Interviewer: The target is an Rpn family recombination-promoting nuclease/putative transposase from Bacillales, and the binder is a minibinder of 93 residues.
Target sequence: MAKQDRMLKQRVEKLRLASMDPEIRMQYEAREKALRDIESIRDDALEEGKLEGKLEGKKEGKEEVALTLLKEGMDIQFVIRMTGLSKEVVEKIATKLDN
Starting binder sequence: SLETMIEILERAKEIIRENPDRPISKKDIQNAKKILVIVEKILKKNSKELAKKYDKEYAKAKKKIDKDPSVEALEEAVDLALRIFEELVDELS

Folding the sequences together gives this model.
């Protein structure tokens, strides 16, 4: 029952997309993605500007603690969750240990 | 900073509590023990007197995690670390 409902909903959405002119659909999807990307960048920049002076020291402190945790061999996933730093940032810090 | 470490340890405690019924993994055990090791190292670097004061409690916490792991044992380890850091901050201030 739930499987059939999910397939029906997927089929209805596929029919809606298929009825659009392919070039118009592609332009619409690209525009929607671009607007979401711009909005995300603006939100990130605004958040950074509000907290820039305060967070620069706090971010560096979290990165120092992350380095200390990683030096001891703490699990990277746990360090990400504990510090709130991104996976990319924590992995870059782990690279610093090899220097 | 010590304040940042306290904040991160409080988050570690929240992570441990998110699912109190979860099975305790080998990673959970190692993570808690490494928290204790890190706290011990920082304490020894900053106050030999406090490090000696807590030697016995470290050993007890590490043994408990190894021999009878539970969410409560993991929480106790993080709580010990937090208590030690709070006392260290008071000593250094």
């Amino acid at each position: 029952m739930a499987k059939q409902d999910r397939m029906l909903k997927q089929r209805v959405e596929k029919l809606r997309l298929a009825s659009m002119d392919p070039e118009i659909r592609m332009q619409y999807e690209a525009r929607e993605k671009a607007l979401r990307d711009i909005e995300s960048i603006r939100d990130d920049a605004l958040e950074e500007g509000k907290l820039e002076g305060k967070l620069e020291g706090k971010k560096e402190g979290k990165e120092e603690v992350a380095l200390t945790l990683l030096k001891e061999g703490m699990d990277i996933q746990f360090v990400i969750r504990m510090t709130g730093l991104s996976k990319e940032v924590v992995e870059k810090i782990a690279t610093k240990l090899d220097n | 900073s010590l304040e940042t470490m306290i904040e991160i340890l409080e988050r570690a405690k929240e992570i441990i509590r998110e699912n109190p019924d979860r099975p305790i993994s080998k990673k959970d055990i190692q993570n808690a023990k490494k928290i204790l090791v890190i706290v011990e190292k920082i304490l020894k670097k900053n106050s030999k007197e406090l490090a000696k004061k807590y030697d016995k409690e470290y050993a007890k916490a590490k043994k408990k995690i190894d021999k009878d792991p539970s969410v409560e044992a993991l929480e106790e380890a993080v709580d010990l670390a937090l208590r030690i850091f709070e006392e260290l901050v008071d000593e250094l201030s």

Designer: The structures are computed, and every effect we discuss is judged by calculation from the modelled interface, not by experiment.

Interviewer: The first candidate carries the swap I15A, in the binder's helix 1. How does it do against the starting design?

Designer: It is predicted to bind much worse, so the starting design stays. The binder's I15 packs against F78, R81 and M82 of the target. With A15, the model no longer settles on a confident placement. Alanine keeps the nonpolar character but loses most of the bulk, so the likely problem is too little side chain to cover that patch.

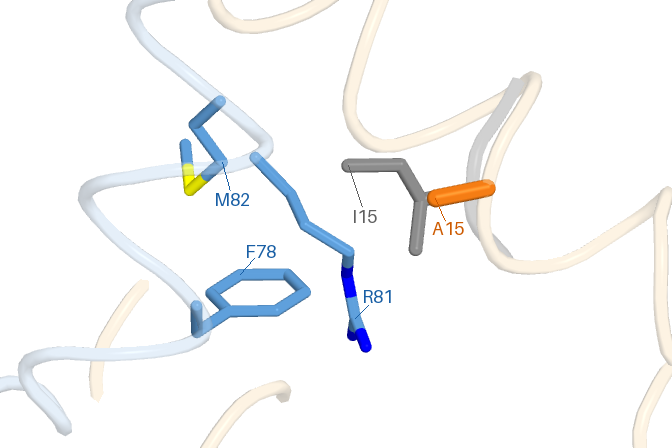
Close-up of I15A with target residues F78, R81 and M82; the old side chain is gray, the new one orange and the target's residues blue. Only one of the repeated predictions is pictured each time, with dashes for its possible hydrogen bonds; some don't hold up in repeat predictions, and the text doesn't count them.

Interviewer: Next is I38R, in the binder's helix 2, again on the starting design.

Designer: This is a much poorer predicted binder, and it is dropped. I38 rests on the target's L69 and E72. An arginine might be expected to pair with the acidic E72, yet the interface is not confidently modelled with R38. A plausible reason is that a long, charged side chain is a poor substitute for a nonpolar one beside L69.

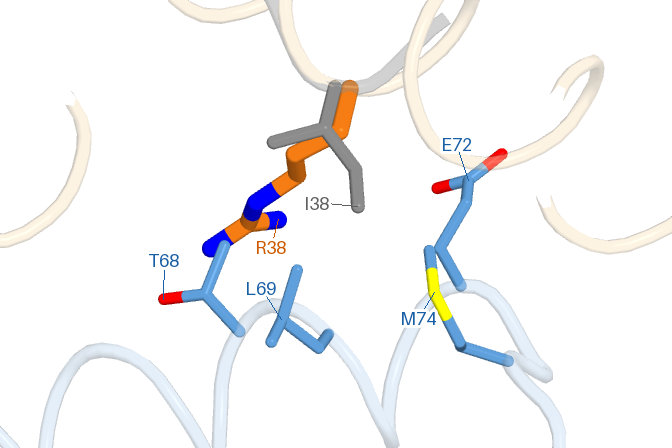
Close-up of I38R, with the variant laid onto the earlier design's pose, showing target residues T68, L69, E72 and M74.

Interviewer: One residue earlier in helix 2, the swap is V37T. What changes?

Designer: Almost nothing: it is predicted to bind about as well as the best design so far, which stays as it is. V37 only grazes the target's E72, while T37 makes fuller contact with it. Threonine is close to valine in size, which may be why the exchange is so quiet. The extra contact brings no visible benefit.

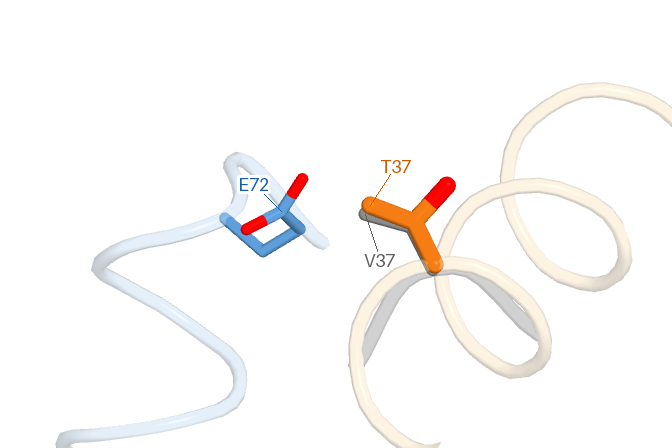
Close-up of V37T with target residue E72.

Interviewer: Back in helix 1, there is A12E.

Designer: That candidate is predicted to bind worse, so A12 remains. The alanine sits against the target's M82, and once glutamate replaces it, the predicted pose loses its certainty. Glutamate is both larger and charged, and either property could be unwelcome next to a methionine. This swap alone can't say which matters more.

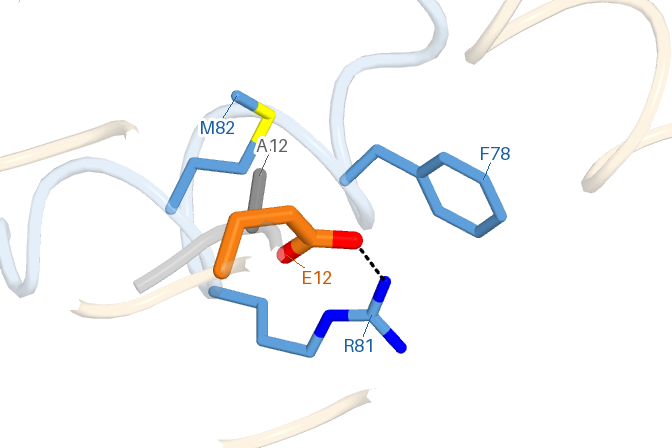
Close-up of A12E with target residues F78, R81 and M82.

Interviewer: What about S1W, in the loop at the very start of the binder?

Designer: It is a much poorer predicted binder and is not kept. S1 has only a glancing contact with the target's V65, so little seems to be at stake there. Still, the model can't place the W1 version with confidence. Tryptophan is far bulkier than serine, but the contacts don't really explain so large a drop.

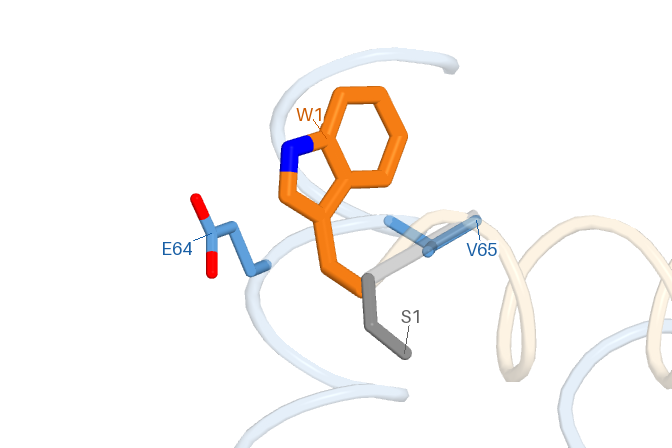
Close-up of S1W with target residues E64 and V65.

Interviewer: Position 12 again, this time with A12V.

Designer: The prediction is much worse binding, and the alanine stays once more. As with glutamate, the contact between A12 and the target's M82 gives way to an uncertain pose. Valine is nonpolar, so charge can't be the whole story at this position. What both swaps share is added bulk, which suggests that there is little spare room. Why valine fares even worse than the larger glutamate is not clear from the contacts.

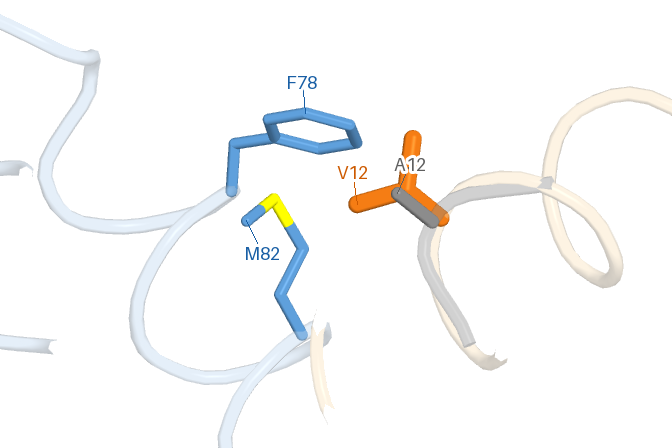
Close-up of A12V, with the variant laid onto the earlier design's pose, showing target residues F78 and M82.

Interviewer: The next swap is E7W, also in helix 1.

Designer: It is predicted to bind much worse, so E7 is retained. In the best design so far, E7 forms a salt bridge with K58 of the target. Tryptophan can't make that pairing, and no reliable arrangement emerges with W7. The lost charge and the much larger side chain are both possible causes, and this candidate doesn't separate them.

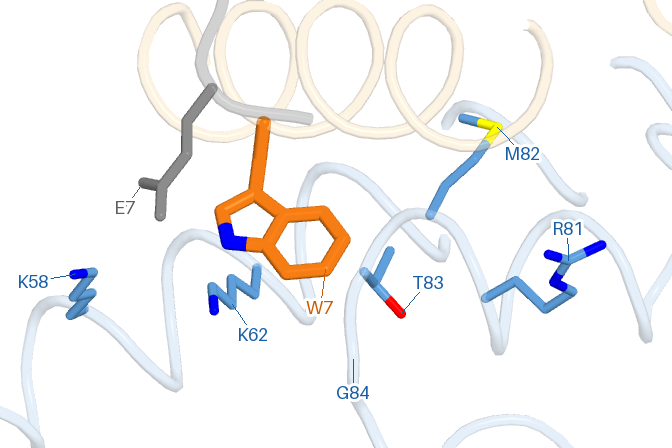
Close-up of E7W, with the variant laid onto the earlier design's pose, showing target residues K58, K62, R81, M82, T83 and G84.

Interviewer: Then position 38 returns, with I38V.

Designer: This one is predicted to bind about equally well, and I38 is kept. V38 packs against the same two target residues as the isoleucine, L69 and E72. Valine is slightly smaller but just as nonpolar, which probably explains why it is tolerated where arginine is not.

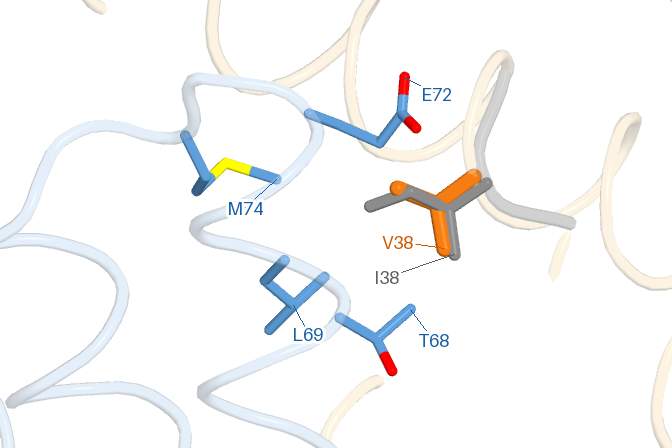
Close-up of I38V with target residues T68, L69, E72 and M74.

Interviewer: Now K34V, in the middle of helix 2.

Designer: It is a better predicted binder, and the swap is carried forward. K34's side chain hydrogen-bonds to the backbone of the target's E72 and packs on E72, G73 and M74. V34 gives up the hydrogen bond but keeps all three packing contacts. Nearby, the binder's A12 now also touches the target's F78, and I38 reaches T68. A compact nonpolar side chain may simply suit the surface around M74 better than a long charged one.

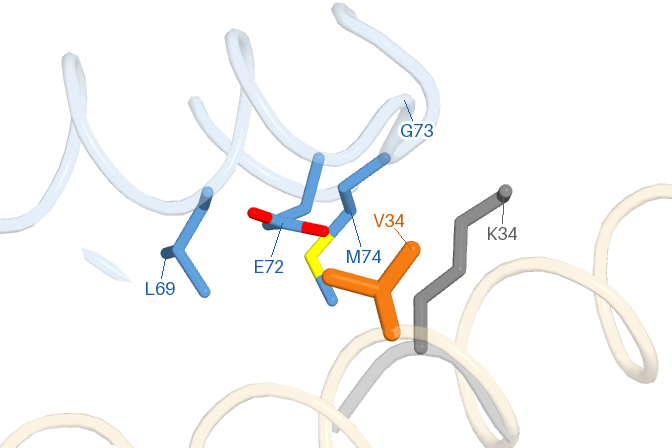
Close-up of K34V with target residues L69, E72, G73 and M74.

Interviewer: With V34 in place, the next candidate adds N31I, one helical turn earlier.

Designer: The result is a much poorer predicted binder, so N31 stays. That asparagine does two jobs: it packs on the target's M74 and F78, and its side chain hydrogen-bonds to the backbone of D75. With I31 the model loses confidence in the complex. Isoleucine could still offer nonpolar packing, but its side chain can't hydrogen-bond, and that is the likeliest loss.

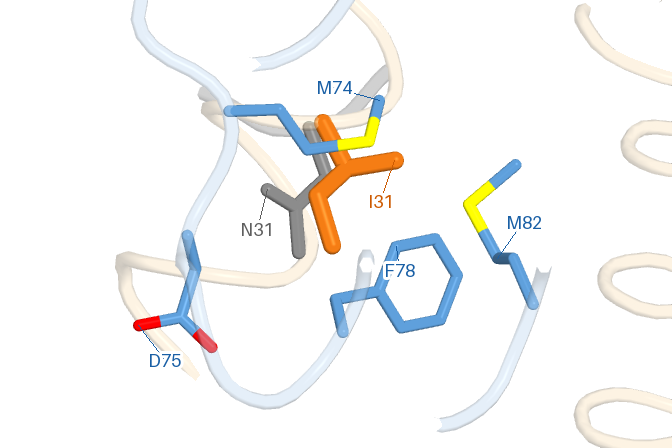
Close-up of N31I, with the variant laid onto the earlier design's pose, showing target residues M74, D75, F78 and M82.

Interviewer: Position 7 comes up again, with E7L.

Designer: Predicted binding is about the same, and the best design so far keeps its glutamate. The salt bridge to the target's K58 disappears, and L7 has no lasting contact with the target. So that charge pair appears to contribute little here. Since leucine is uncharged too, the trouble with tryptophan at this position more likely comes from its size.

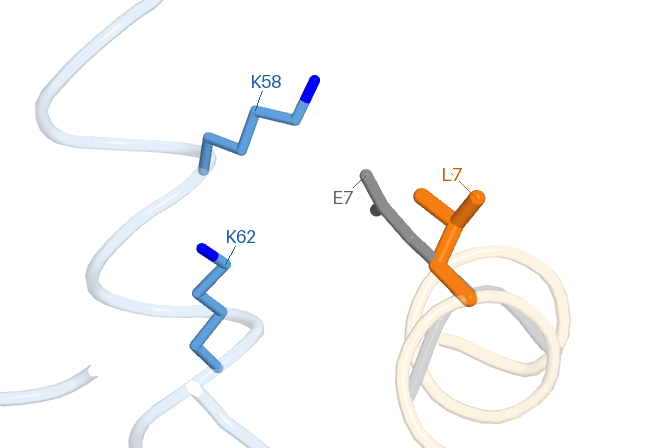
Close-up of E7L with target residues K58 and K62.

Interviewer: And I8R, the next residue along helix 1?

Designer: It is predicted to bind much worse and goes no further. I8 packs on four target residues: K62, V65, M82 and T83. The model offers no dependable position for the binder with R8. Arginine brings a positive charge close to the target's K62 and takes a nonpolar side chain away from V65 and M82, so a mismatch in character is a reasonable inference.

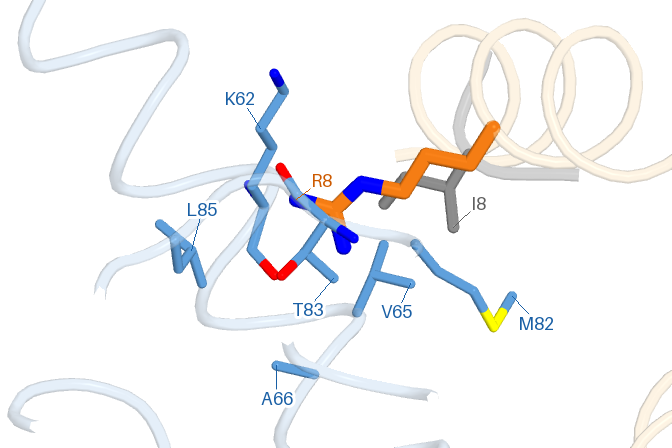
Close-up of I8R, with the variant laid onto the earlier design's pose, showing target residues K62, V65, A66, M82, T83 and L85.

Interviewer: Position 34 is tried again with V34E, which replaces the valine now in the design.

Designer: That makes a much poorer predicted binder, and V34 holds its place. E34 still packs on the target's E72 and M74 but no longer on G73. It also puts a negative charge close to E72, which is negative itself. Repulsion between the two is the probable cause.

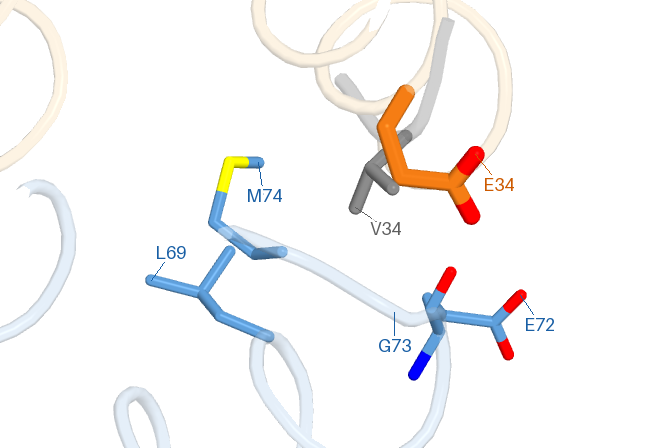
Close-up of V34E with target residues L69, E72, G73 and M74.

Interviewer: Towards the end of helix 1, the swap is E18G. What does the prediction say?

Designer: Much worse binding, so E18 remains. The glutamate forms a salt bridge with the target's R81, and G18 has no side chain to replace it. The binder's I16 picks up a contact with the target's F78, while V34 loses its contact with G73. Losing the charge pair is one likely reason, but glycine also tends to loosen helices, and the contacts can't tell the two effects apart.

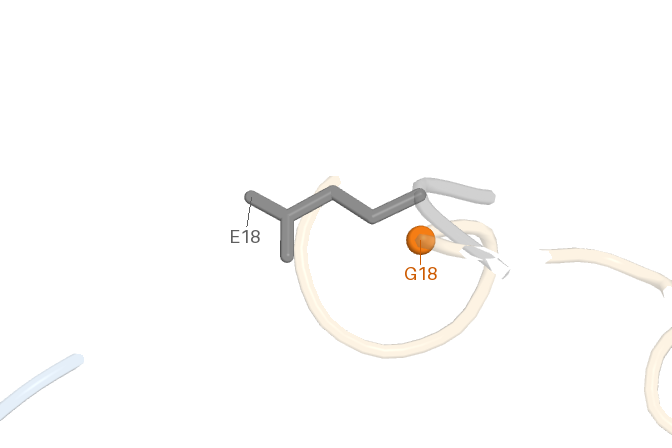
Close-up of E18G, with the old binder laid onto the new pose; no target residue is close enough to be drawn.

Interviewer: Near the start of helix 1, there is M5Y.

Designer: This candidate is predicted to bind better, and Y5 joins V34 in the best design so far. M5 packs on the target's V65, and so does Y5. The new contact is one turn away from V65, where the binder's E7 now forms a salt bridge with the target's K62. Tyrosine's broad aromatic ring may cover V65 more fully, though how much the E7 contact adds is unclear.

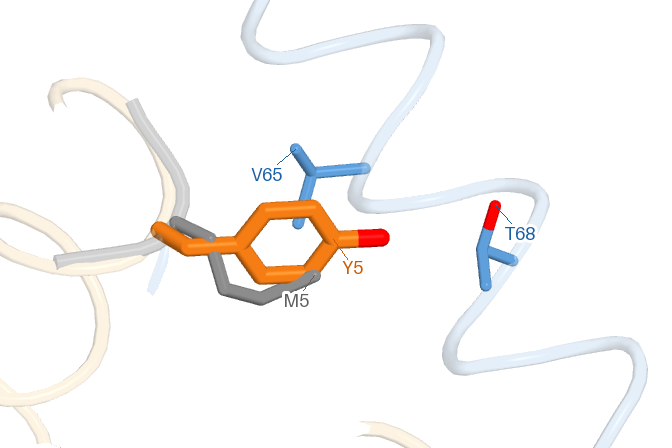
Close-up of M5Y with target residues V65 and T68.

Interviewer: I38V gets a second try, now alongside V34 and Y5.

Designer: Once again it is predicted to bind about the same, and the isoleucine stays. I38 now packs on the target's T68, L69 and E72. The shorter V38 keeps T68 and E72 but lets go of L69. The two residues are so alike in character that losing this one contact seems to cost little.

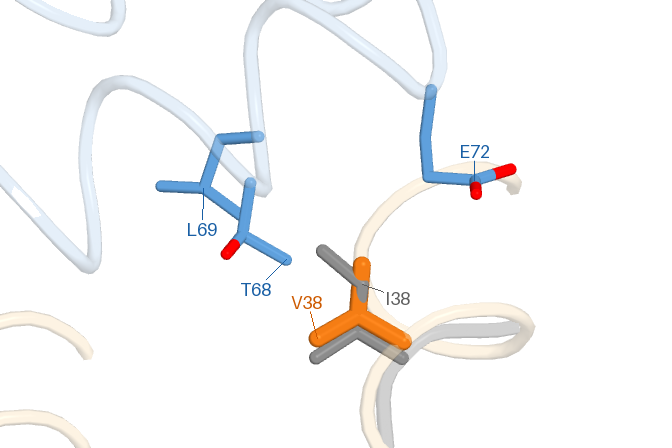
Close-up of I38V with target residues T68, L69 and E72.

Interviewer: At the start of helix 2, what does K27V do?

Designer: It leaves predicted binding about where it was, so K27 is kept. The lysine both packs on the target's D75 and forms a salt bridge with it. V27 retains the packing but can't form the salt bridge, and the binder's V34 also loses its contact with the target's L69. The charge pair with D75 therefore looks helpful at most, not essential.

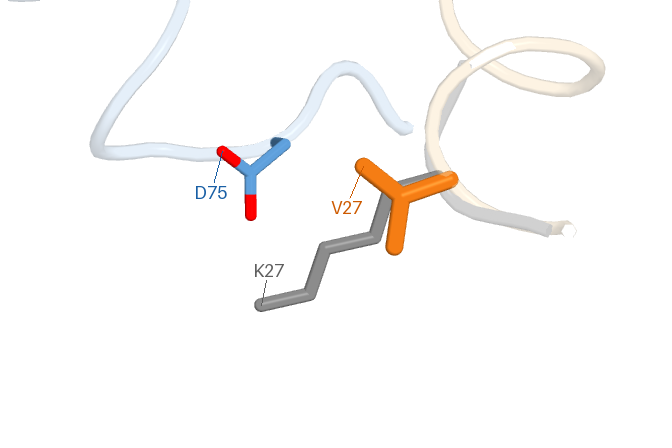
Close-up of K27V with target residue D75.

Interviewer: The next candidate has L9Y, in helix 1.

Designer: It is a better predicted binder, and Y9 is taken into the design. L9 only skims the target's M82, whereas Y9 packs properly against it. The larger aromatic side chain probably reaches the methionine where leucine falls short.

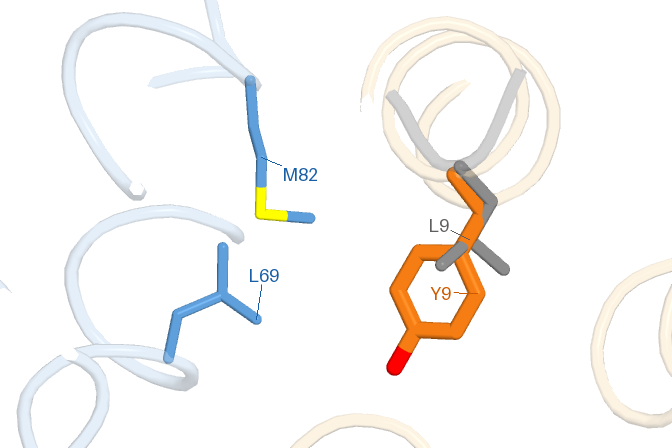
Close-up of L9Y with target residues L69 and M82.

Interviewer: Where does the design stand after all of that?

Designer: The overall best is this last version, which combines K34V, M5Y and L9Y. It is predicted to bind far better than the starting design, and its modelled interface is confident.
Final binder sequence: SLETYIEIYERAKEIIRENPDRPISKKDIQNAKVILVIVEKILKKNSKELAKKYDKEYAKAKKKIDKDPSVEALEEAVDLALRIFEELVDELS

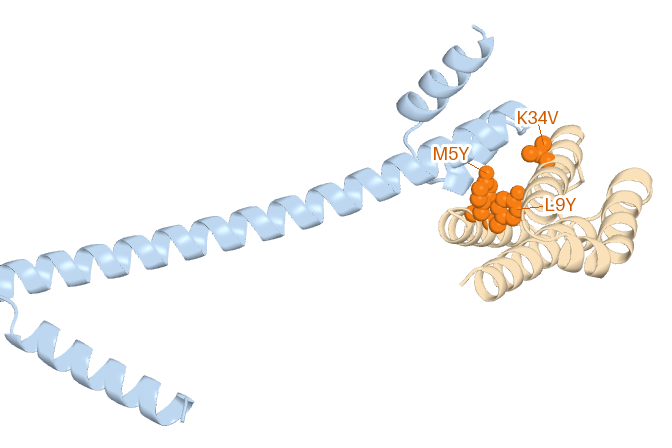
The whole final complex, with the target in pale blue, the binder in pale orange and the side chains that differ from the start as orange spheres.

Interviewer: What, then, does this target want from a binder?

Designer: The predictions favor two helices that lay nonpolar side chains along the target's V65, L69, M74, F78 and M82. In helix 1, I8 and I15 appear to carry much of that load: arginine fails at 8, and alanine is too small at 15. Tyrosine is favored at 5, over V65, and at 9, against M82. Position 12 calls for something small, since both valine and glutamate do badly there.

In helix 2, position 38 accepts isoleucine or valine but not arginine. Position 34 favors valine over lysine, and glutamate beside the target's E72 is the one to avoid.

Polar contacts matter more selectively. N31, which hydrogen-bonds to the backbone of D75, is worth keeping, at least over isoleucine. So is E18, which pairs with R81, although only glycine has been tried in its place. The charges at 7 and 27 look replaceable: leucine is tolerated at 7 and valine at 27, but tryptophan at 7 is not. Position 37 is equally relaxed about threonine.

The general advice the predictions support is to match nonpolar with nonpolar, add bulk only where there is room for it, and keep negative charge away from E72. T4 and K41 also touch the target, but no swap tests them, so their importance remains open.